# Designing a minibinder against a bacterial flavin reductase-like protein

The surface covered by the binder was a patchwork of loops, short stretches of strand and the end of a helix, with acidic side chains set among small residues and exposed backbone. It belonged to a bacterial flavin reductase-like domain-containing protein, and the binder was a helical chain of 68 residues.

Target sequence: MAEEQVIRSRRIEIDPIAETLEMFTYGLYIIGSRGSDNVNGMMADWVMQVSFQPRLVACSLEKNSTTLRNLRETGVFTVNLLAAEDRELARKFAQPRDASKIQGRSETGSALIYDKMRGIPYWDGEHTACPILQAGLAYVECEVHELIDLGDHVLAVGRVLTCAVLRESTELLTNRILGWSYAG

Starting binder: MEILTAKEIKELAKKGEYKEARKRLIHYLADNQDKMKDPEIKKRIIEAFQSGYKGDEEKYVEDLKKLL

Backbone model:
Amino acid sequence: MAEEQVIRSRRIEIDPIAETLEMFTYGLYIIGSRGSDNVNGMMADWVMQVSFQPRLVACSLEKNSTTLRNLRETGVFTVNLLAAEDRELARKFAQPRDASKIQGRSETGSALIYDKMRGIPYWDGEHTACPILQAGLAYVECEVHELIDLGDHVLAVGRVLTCAVLRESTELLTNRILGWSYAG
Amino acid sequence: MEILTAKEIKELAKKGEYKEARKRLIHYLADNQDKMKDPEIKKRIIEAFQSGYKGDEEKYVEDLKKLL
């Protein structure tokens, strides 16, 4: 009885599904968006190409994210690619939505945390008016092709409108390089 | 870059230049975000964006008419 209780207490930190899903490796990107009353950037790692013809990329977005709300309003977004050397820039976008805990954060404090573009140099994309990070490695501008409700996320599928590479790099930023995990 | 009025954007869409009209509408929004404090203007521009990216061209032209 007591040994089982101790063993179970030590094992409640283990979730085999979450641990397995955390083994996936992802690139890290900044999704730029513009809504009716804001401009935003959000770090995302659930991003991939999903079609050659048409050229489609997809990103999975939390249902209550400012990014998804913007995409529903304007139907455009950018994907900003980062080099491994850009990890400090990426960290500016990786802050929790709430400064404390999501469950305990006041609404007033939460509003202040979400101004993620403050002090970050960017251009308005020619086709989307969404942020293109001046310090980024490369970008694509996308128009929404489809938004697919999944569960706690929506899969945003975008048609690539245009792209550019802004500078040379030897290595792209990944969740492994940043030490970031968004899985389970 | 020239800032087009909603009327000029509507004329692009009537000519069937929908891709250019959508591009111009998002830049119009970017340059006029202070106007989005009016809930009716905000609603109308969001409806135009949505019909535009969904490819409902007839509704897009009608939604653009409501902006003037």

At the start, the binder's second helix lay along target residues G125 to A129 and reached R34, V76 and E143. Its fourth helix covered target R72 to G75, and its second, third and fourth helices all met target S36. All structures and binding outcomes described here were computed, and none was measured.

## Round 1: K23R/L29V/I46V

K23R/L29V/I46V was favored by the calculation over the starting binder. In the second helix, R23 still lay against target E126 and H127, though without the lysine's salt bridge to E126, and V29 kept the leucine's contact with target S36. In the fourth helix, V46 retained target E73 but let go of S36.

Elsewhere, binder I26 gained target R34 and binder F49 gained target E73. The smaller valines may have let the helices settle closer, but no swap was tested alone. All three were carried forward.

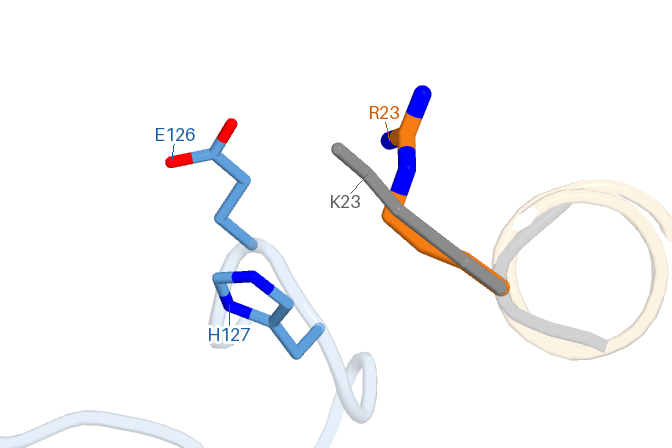
K23R beside target E126 and H127, with the old side chain in gray, the new one in orange and target residues in blue. The close-ups each come from a single predicted structure, whose polar contacts are dashed; a bond that most other predictions lack is treated as absent in the text.

## Round 2: A30S/K42Y

With A30S/K42Y, predicted affinity was far lower than for the best design so far, and the variant could not be placed reliably on the target. Binder A30 had rested against target R34, while K42, in the fourth helix, had touched target S36 and formed a salt bridge with D37. Tyrosine cannot supply that positive charge, and serine adds a polar group at a close contact. Either could have mattered, and both were dropped.

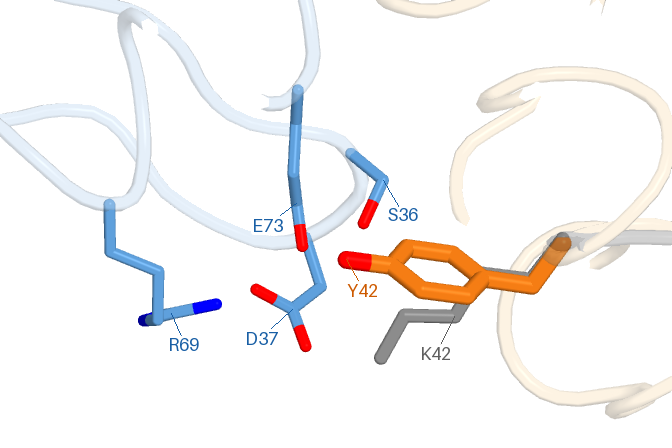
K42Y near target S36, D37, R69 and E73, with the variant laid onto the earlier design's pose.

## Round 3: I26L/Q33K/F49L

I26L/Q33K/F49L was expected to hurt binding. Binder L26 kept target T74, V76 and T128 but lost R34 and A129. In the third helix, Q33 had hydrogen-bonded to the backbone of target S36 and touched D37, whereas K33 found no lasting partner. L49 held target T74 but no longer reached E73.

Binder R22 gained hydrogen bonds to the backbone of target T74 and G75, but binder D31 came near the similarly charged target D124. The losses and that repulsion may have outweighed the new bonds, and the set was discarded.

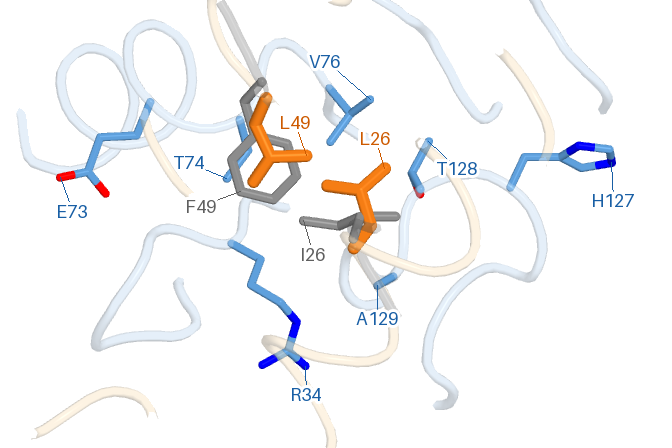
I26L and F49L among target R34, E73, T74, V76, H127, T128 and A129.

## Round 4: R22A/H27R

The calculation strongly disfavored R22A/H27R and gave no trustworthy arrangement of the complex. Both swaps altered polar contacts of the second helix. Binder R22 had formed a salt bridge with target E143, which alanine cannot do. H27 had hydrogen-bonded to the backbone of target G125 and E126 while resting on E126 and A129. Arginine also donates hydrogen bonds, but its length may suit that short gap poorly. Neither swap was kept.

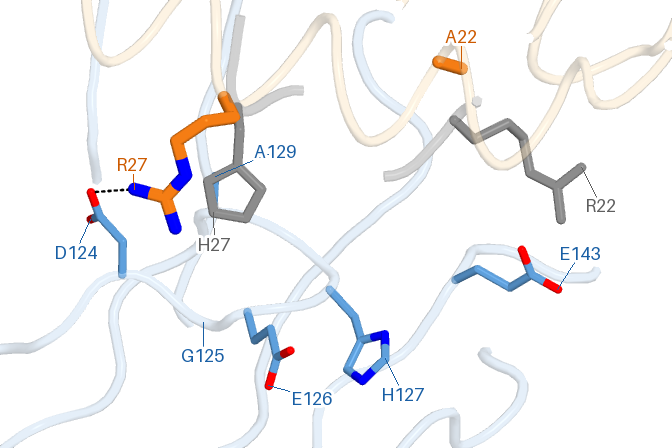
H27R and R22A with target D124, G125, E126, H127, A129 and E143.

## Round 5: R23A/A30L/K42G

R23A/A30L/K42G was predicted to diminish binding sharply, and the binder's position became uncertain. Alanine removed the long side chain that had covered target E126 and H127, and glycine removed the charge paired with target D37. Leucine added bulk where binder A30 had already reached target R34, possibly crowding it. These effects could not be separated, and the round 1 design stayed in place.

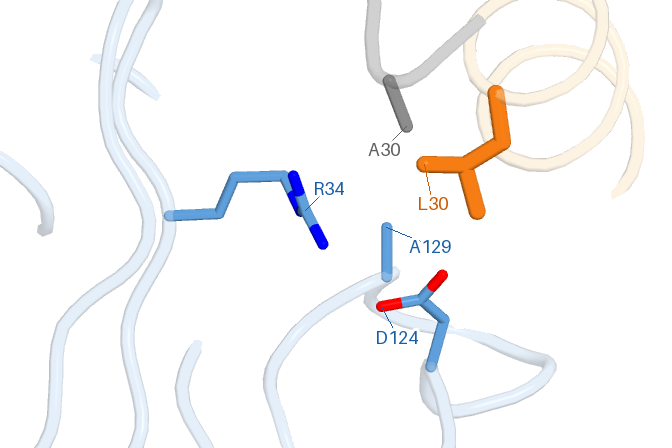
A30L near target R34, D124 and A129.

## Round 6: I26L/Y53W

Predicted affinity was higher with I26L/Y53W. In the fourth helix, Y53 had hydrogen-bonded to the backbone of target R72 and touched T74, G75, E143 and V144. W53 kept the bond and all those contacts except E143, and it also lay against target R72 and L147. Its broader ring plausibly covered this partly nonpolar patch better while still offering a hydrogen-bond donor.

L26 again held target T74, V76 and T128 while giving up R34 and A129. Binder M36 and K42 gained close contact with target D37, and binder Q50 with E73, which binder F49 lost. Since I26L had also appeared in a disfavored set, tryptophan was the likelier contributor, though this was not isolated. Both swaps joined the best design so far.

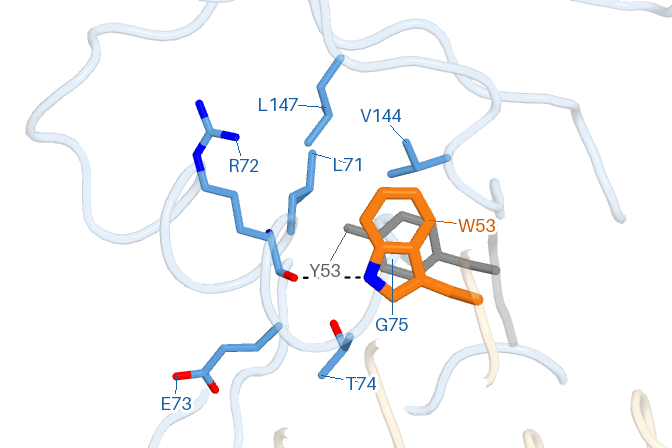
Y53W with target L71, R72, E73, T74, G75, V144 and L147.

## Round 7: Q33R/V46I/W53K

Q33R/V46I/W53K was expected to hurt binding severely. Binder R33 lost the glutamine's bond to the backbone of target S36 and brought a positive charge close to target R34. K53 made none of the tryptophan's contacts steadily, probably because a flexible, charged chain is a poor substitute for a flat ring. I46 regained target S36, while binder Q50 slipped off target E73. The set was rejected.

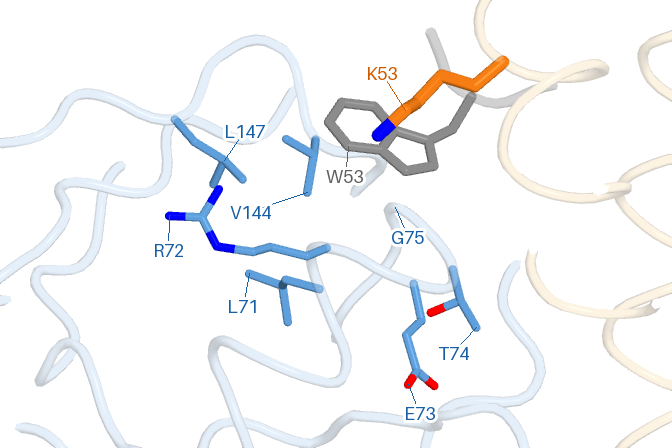
W53K with target L71, R72, E73, T74, G75, V144 and L147.

## Round 8: H27M/F49Y/W53Y

For H27M/F49Y/W53Y, predicted affinity was much lower. Binder M27 lay against target E126, H127 and A129, but methionine could not reproduce the histidine's hydrogen bonds to the loop backbone. Y49 kept target T74 and traded S36 for E73. Y53 preserved the bond to target R72 but fell short of V144 and L147, and binder Q50 lost target E73. Lost hydrogen bonds and reduced nonpolar cover were both plausible causes, and nothing was carried forward.

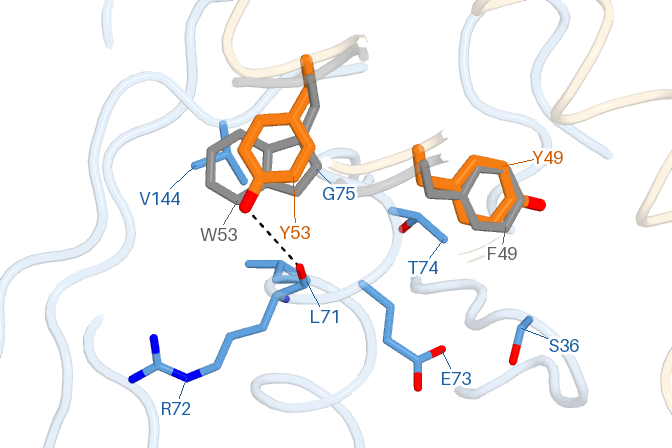
W53Y and F49Y with target S36, L71, R72, E73, T74, G75 and V144.

## Round 9: I41F/F49M

I41F/F49M, both in the fourth helix, was predicted to boost binding. Binder F49 had touched target S36 and T74, and M49 kept both and added E73. A flexible, unbranched side chain may follow this uneven surface better than a rigid ring.

Position 41 made no persistent target contact with either residue, so any effect there was presumably indirect. Binder M36 also withdrew from target S36 and D37, so the contacts explained the result only in part. The pair was adopted.

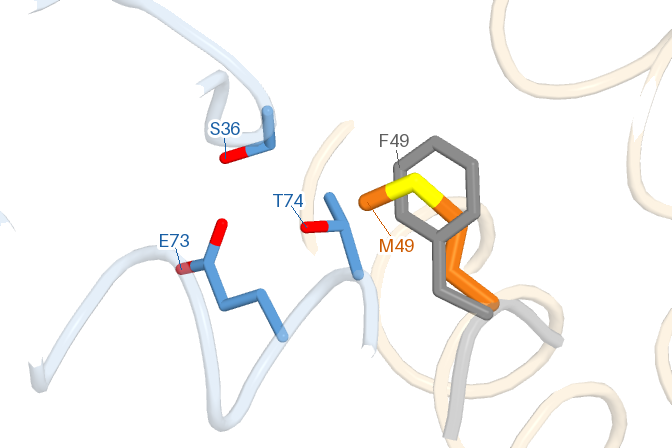
F49M beside target S36, E73 and T74.

## Round 10: H27A/Q33L/M49F

H27A/Q33L/M49F was heavily disfavored by the calculation, which settled on no dependable binding mode. Alanine and leucine lack the polar groups with which binder H27 had bonded to the backbone of target G125 and E126, and Q33 to that of S36. Phenylalanine replaced the methionine spanning target S36, E73 and T74. Because earlier designs had docked well with F49, the missing hydrogen bonds seemed the likelier cause. The round 9 design was retained.

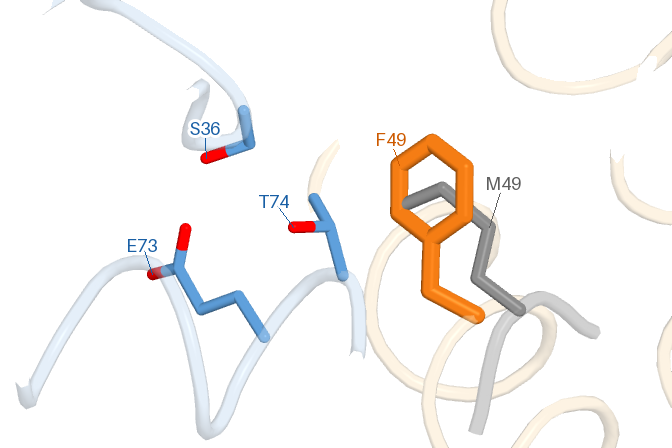
M49F beside target S36, E73 and T74.

## Round 11: R23K/L26A/W53L

R23K/L26A/W53L was predicted to diminish binding greatly. In the best design so far, binder R23 hydrogen-bonded to the backbone of target E126. K23 formed a salt bridge with that residue instead and still touched H127.

A26 reached only target T128, leaving T74 and V76. L53 touched target E143 and V144 but lost R72, T74, G75 and L147. Binder M49 also came away from target S36 and E73, and binder Q50 from E73. Shrinking two large nonpolar side chains probably loosened the fit, and the swaps were dropped.

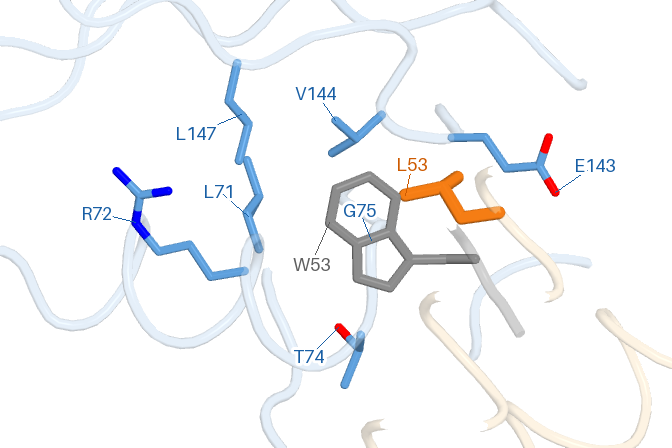
W53L with target L71, R72, T74, G75, E143, V144 and L147.

## Round 12: R23H/L26Q

Predicted affinity fell steeply with R23H/L26Q, and no credible placement emerged. Histidine is shorter than arginine and mostly uncharged, so it may have served the acidic target E126 less well. Glutamine put a polar amide where binder L26 had nestled among target T74, V76 and T128, whose methyl groups should suit a hydrocarbon. Neither swap was retained.

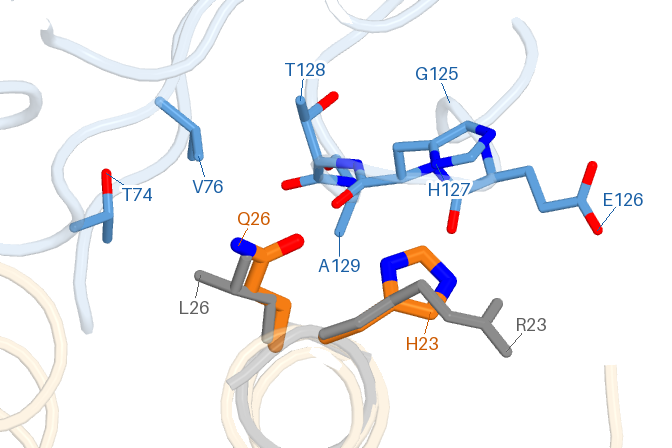
L26Q and R23H near target T74, V76 and G125 to A129, with the variant laid onto the earlier design's pose.

## Round 13: R22W/Q50M

R22W/Q50M was expected to hurt binding badly, and the binder docked in a different way. W22 lay against target G75, V76 and E143 but could not form the arginine's salt bridge. Binder Q50 had hydrogen-bonded to the backbone of target R72 and touched E73, whereas M50 sat against S36 and T74. Losing those polar links may have allowed the shift, and the pair was set aside.

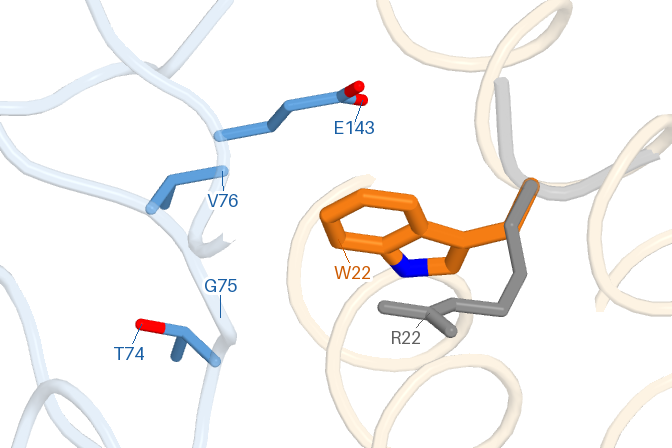
R22W near target T74, G75, V76 and E143, with the old binder laid onto the new pose.

## Round 14: M1Q/R22K/K42Y

The calculation disfavored M1Q/R22K/K42Y by a wide margin. At the binder's tip, M1 had only grazed target E126, and Q1 made no lasting contact. K22 kept a positive charge yet lost the salt bridge to target E143, suggesting that arginine's reach mattered.

Y42 still touched target S36 and D37 but exchanged the salt bridge with D37 for a hydrogen bond to E73. Binder M36 regained target S36 and D37, while binder W53 lost target L147. The broken charge pairs offered the simplest explanation, and the set was discarded.

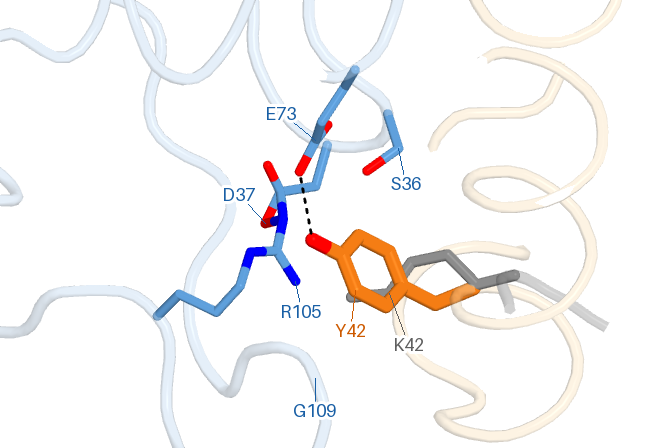
K42Y with target S36, D37, E73, R105 and G109.

## Round 15: K19A/W53Y

With K19A/W53Y, predicted affinity was lower. Binder K19, in the second helix, had only brushed target E143, and A19 had no stable contact. Y53 kept target G75 and V144 but lost T74, L147 and the contacts with R72, including the hydrogen bond. Binder R23 also lost its bond to the backbone of target E126. Since K19 was peripheral, the smaller ring was the likelier cause. Neither swap was kept.

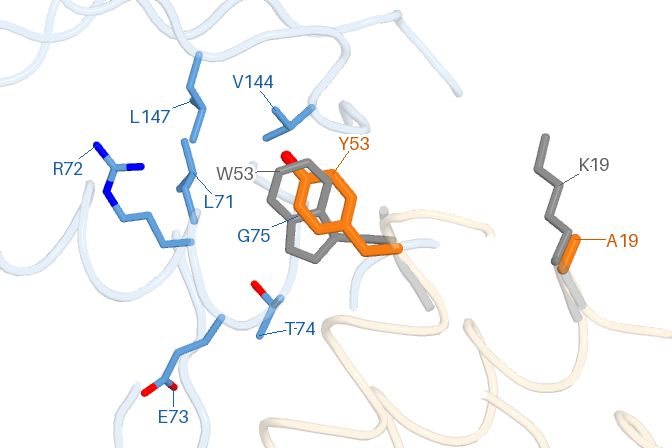
W53Y and K19A with target L71, R72, E73, T74, G75, V144 and L147.

## The final design

The overall best came from round 9 and carried K23R/I26L/L29V/I41F/I46V/F49M/Y53W. The calculation strongly favored it over the start, and its interface was modelled with confidence.

Final binder: MEILTAKEIKELAKKGEYKEARRRLLHYVADNQDKMKDPEFKKRIVEAMQSGWKGDEEKYVEDLKKLL

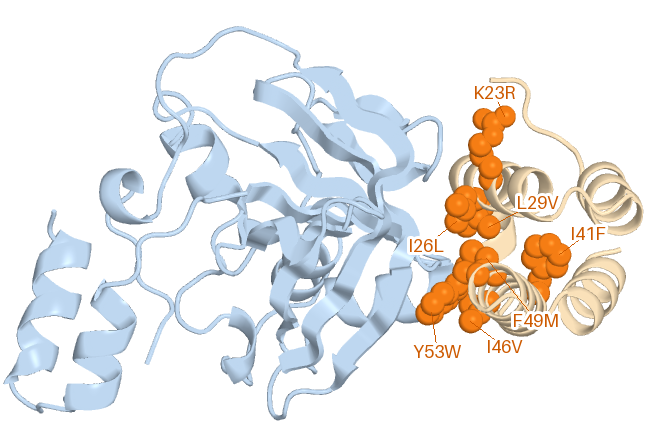
The whole final complex, with the target in pale blue, the binder in pale orange and side chains that differ from the start as orange spheres.

## What the target wants from a binder

Swaps always came in groups, so preferences at single positions remain inferences. The predictions favored a nonpolar core: leucine or isoleucine at binder position 26 against target T74, V76 and T128, methionine at 49 across target S36, E73 and T74, and tryptophan at 53 stretching from target R72 to L147. Small side chains sufficed at binder positions 29, 30 and 46.

Around that core, they favored binder R22 and K42 paired with target E143 and D37. They also favored hydrogen bonds to the target's exposed backbone, from binder R23 and H27 to the G125–E126 loop, Q33 to S36, and Q50 and W53 to R72.

The predictions argued against a small or polar residue at binder position 26, anything smaller than tryptophan at 53, and a positive charge at 33 near target R34. Every variant that replaced binder R22, H27, A30, Q33, K42 or Q50 was disfavored, even when the new side chain still touched the target.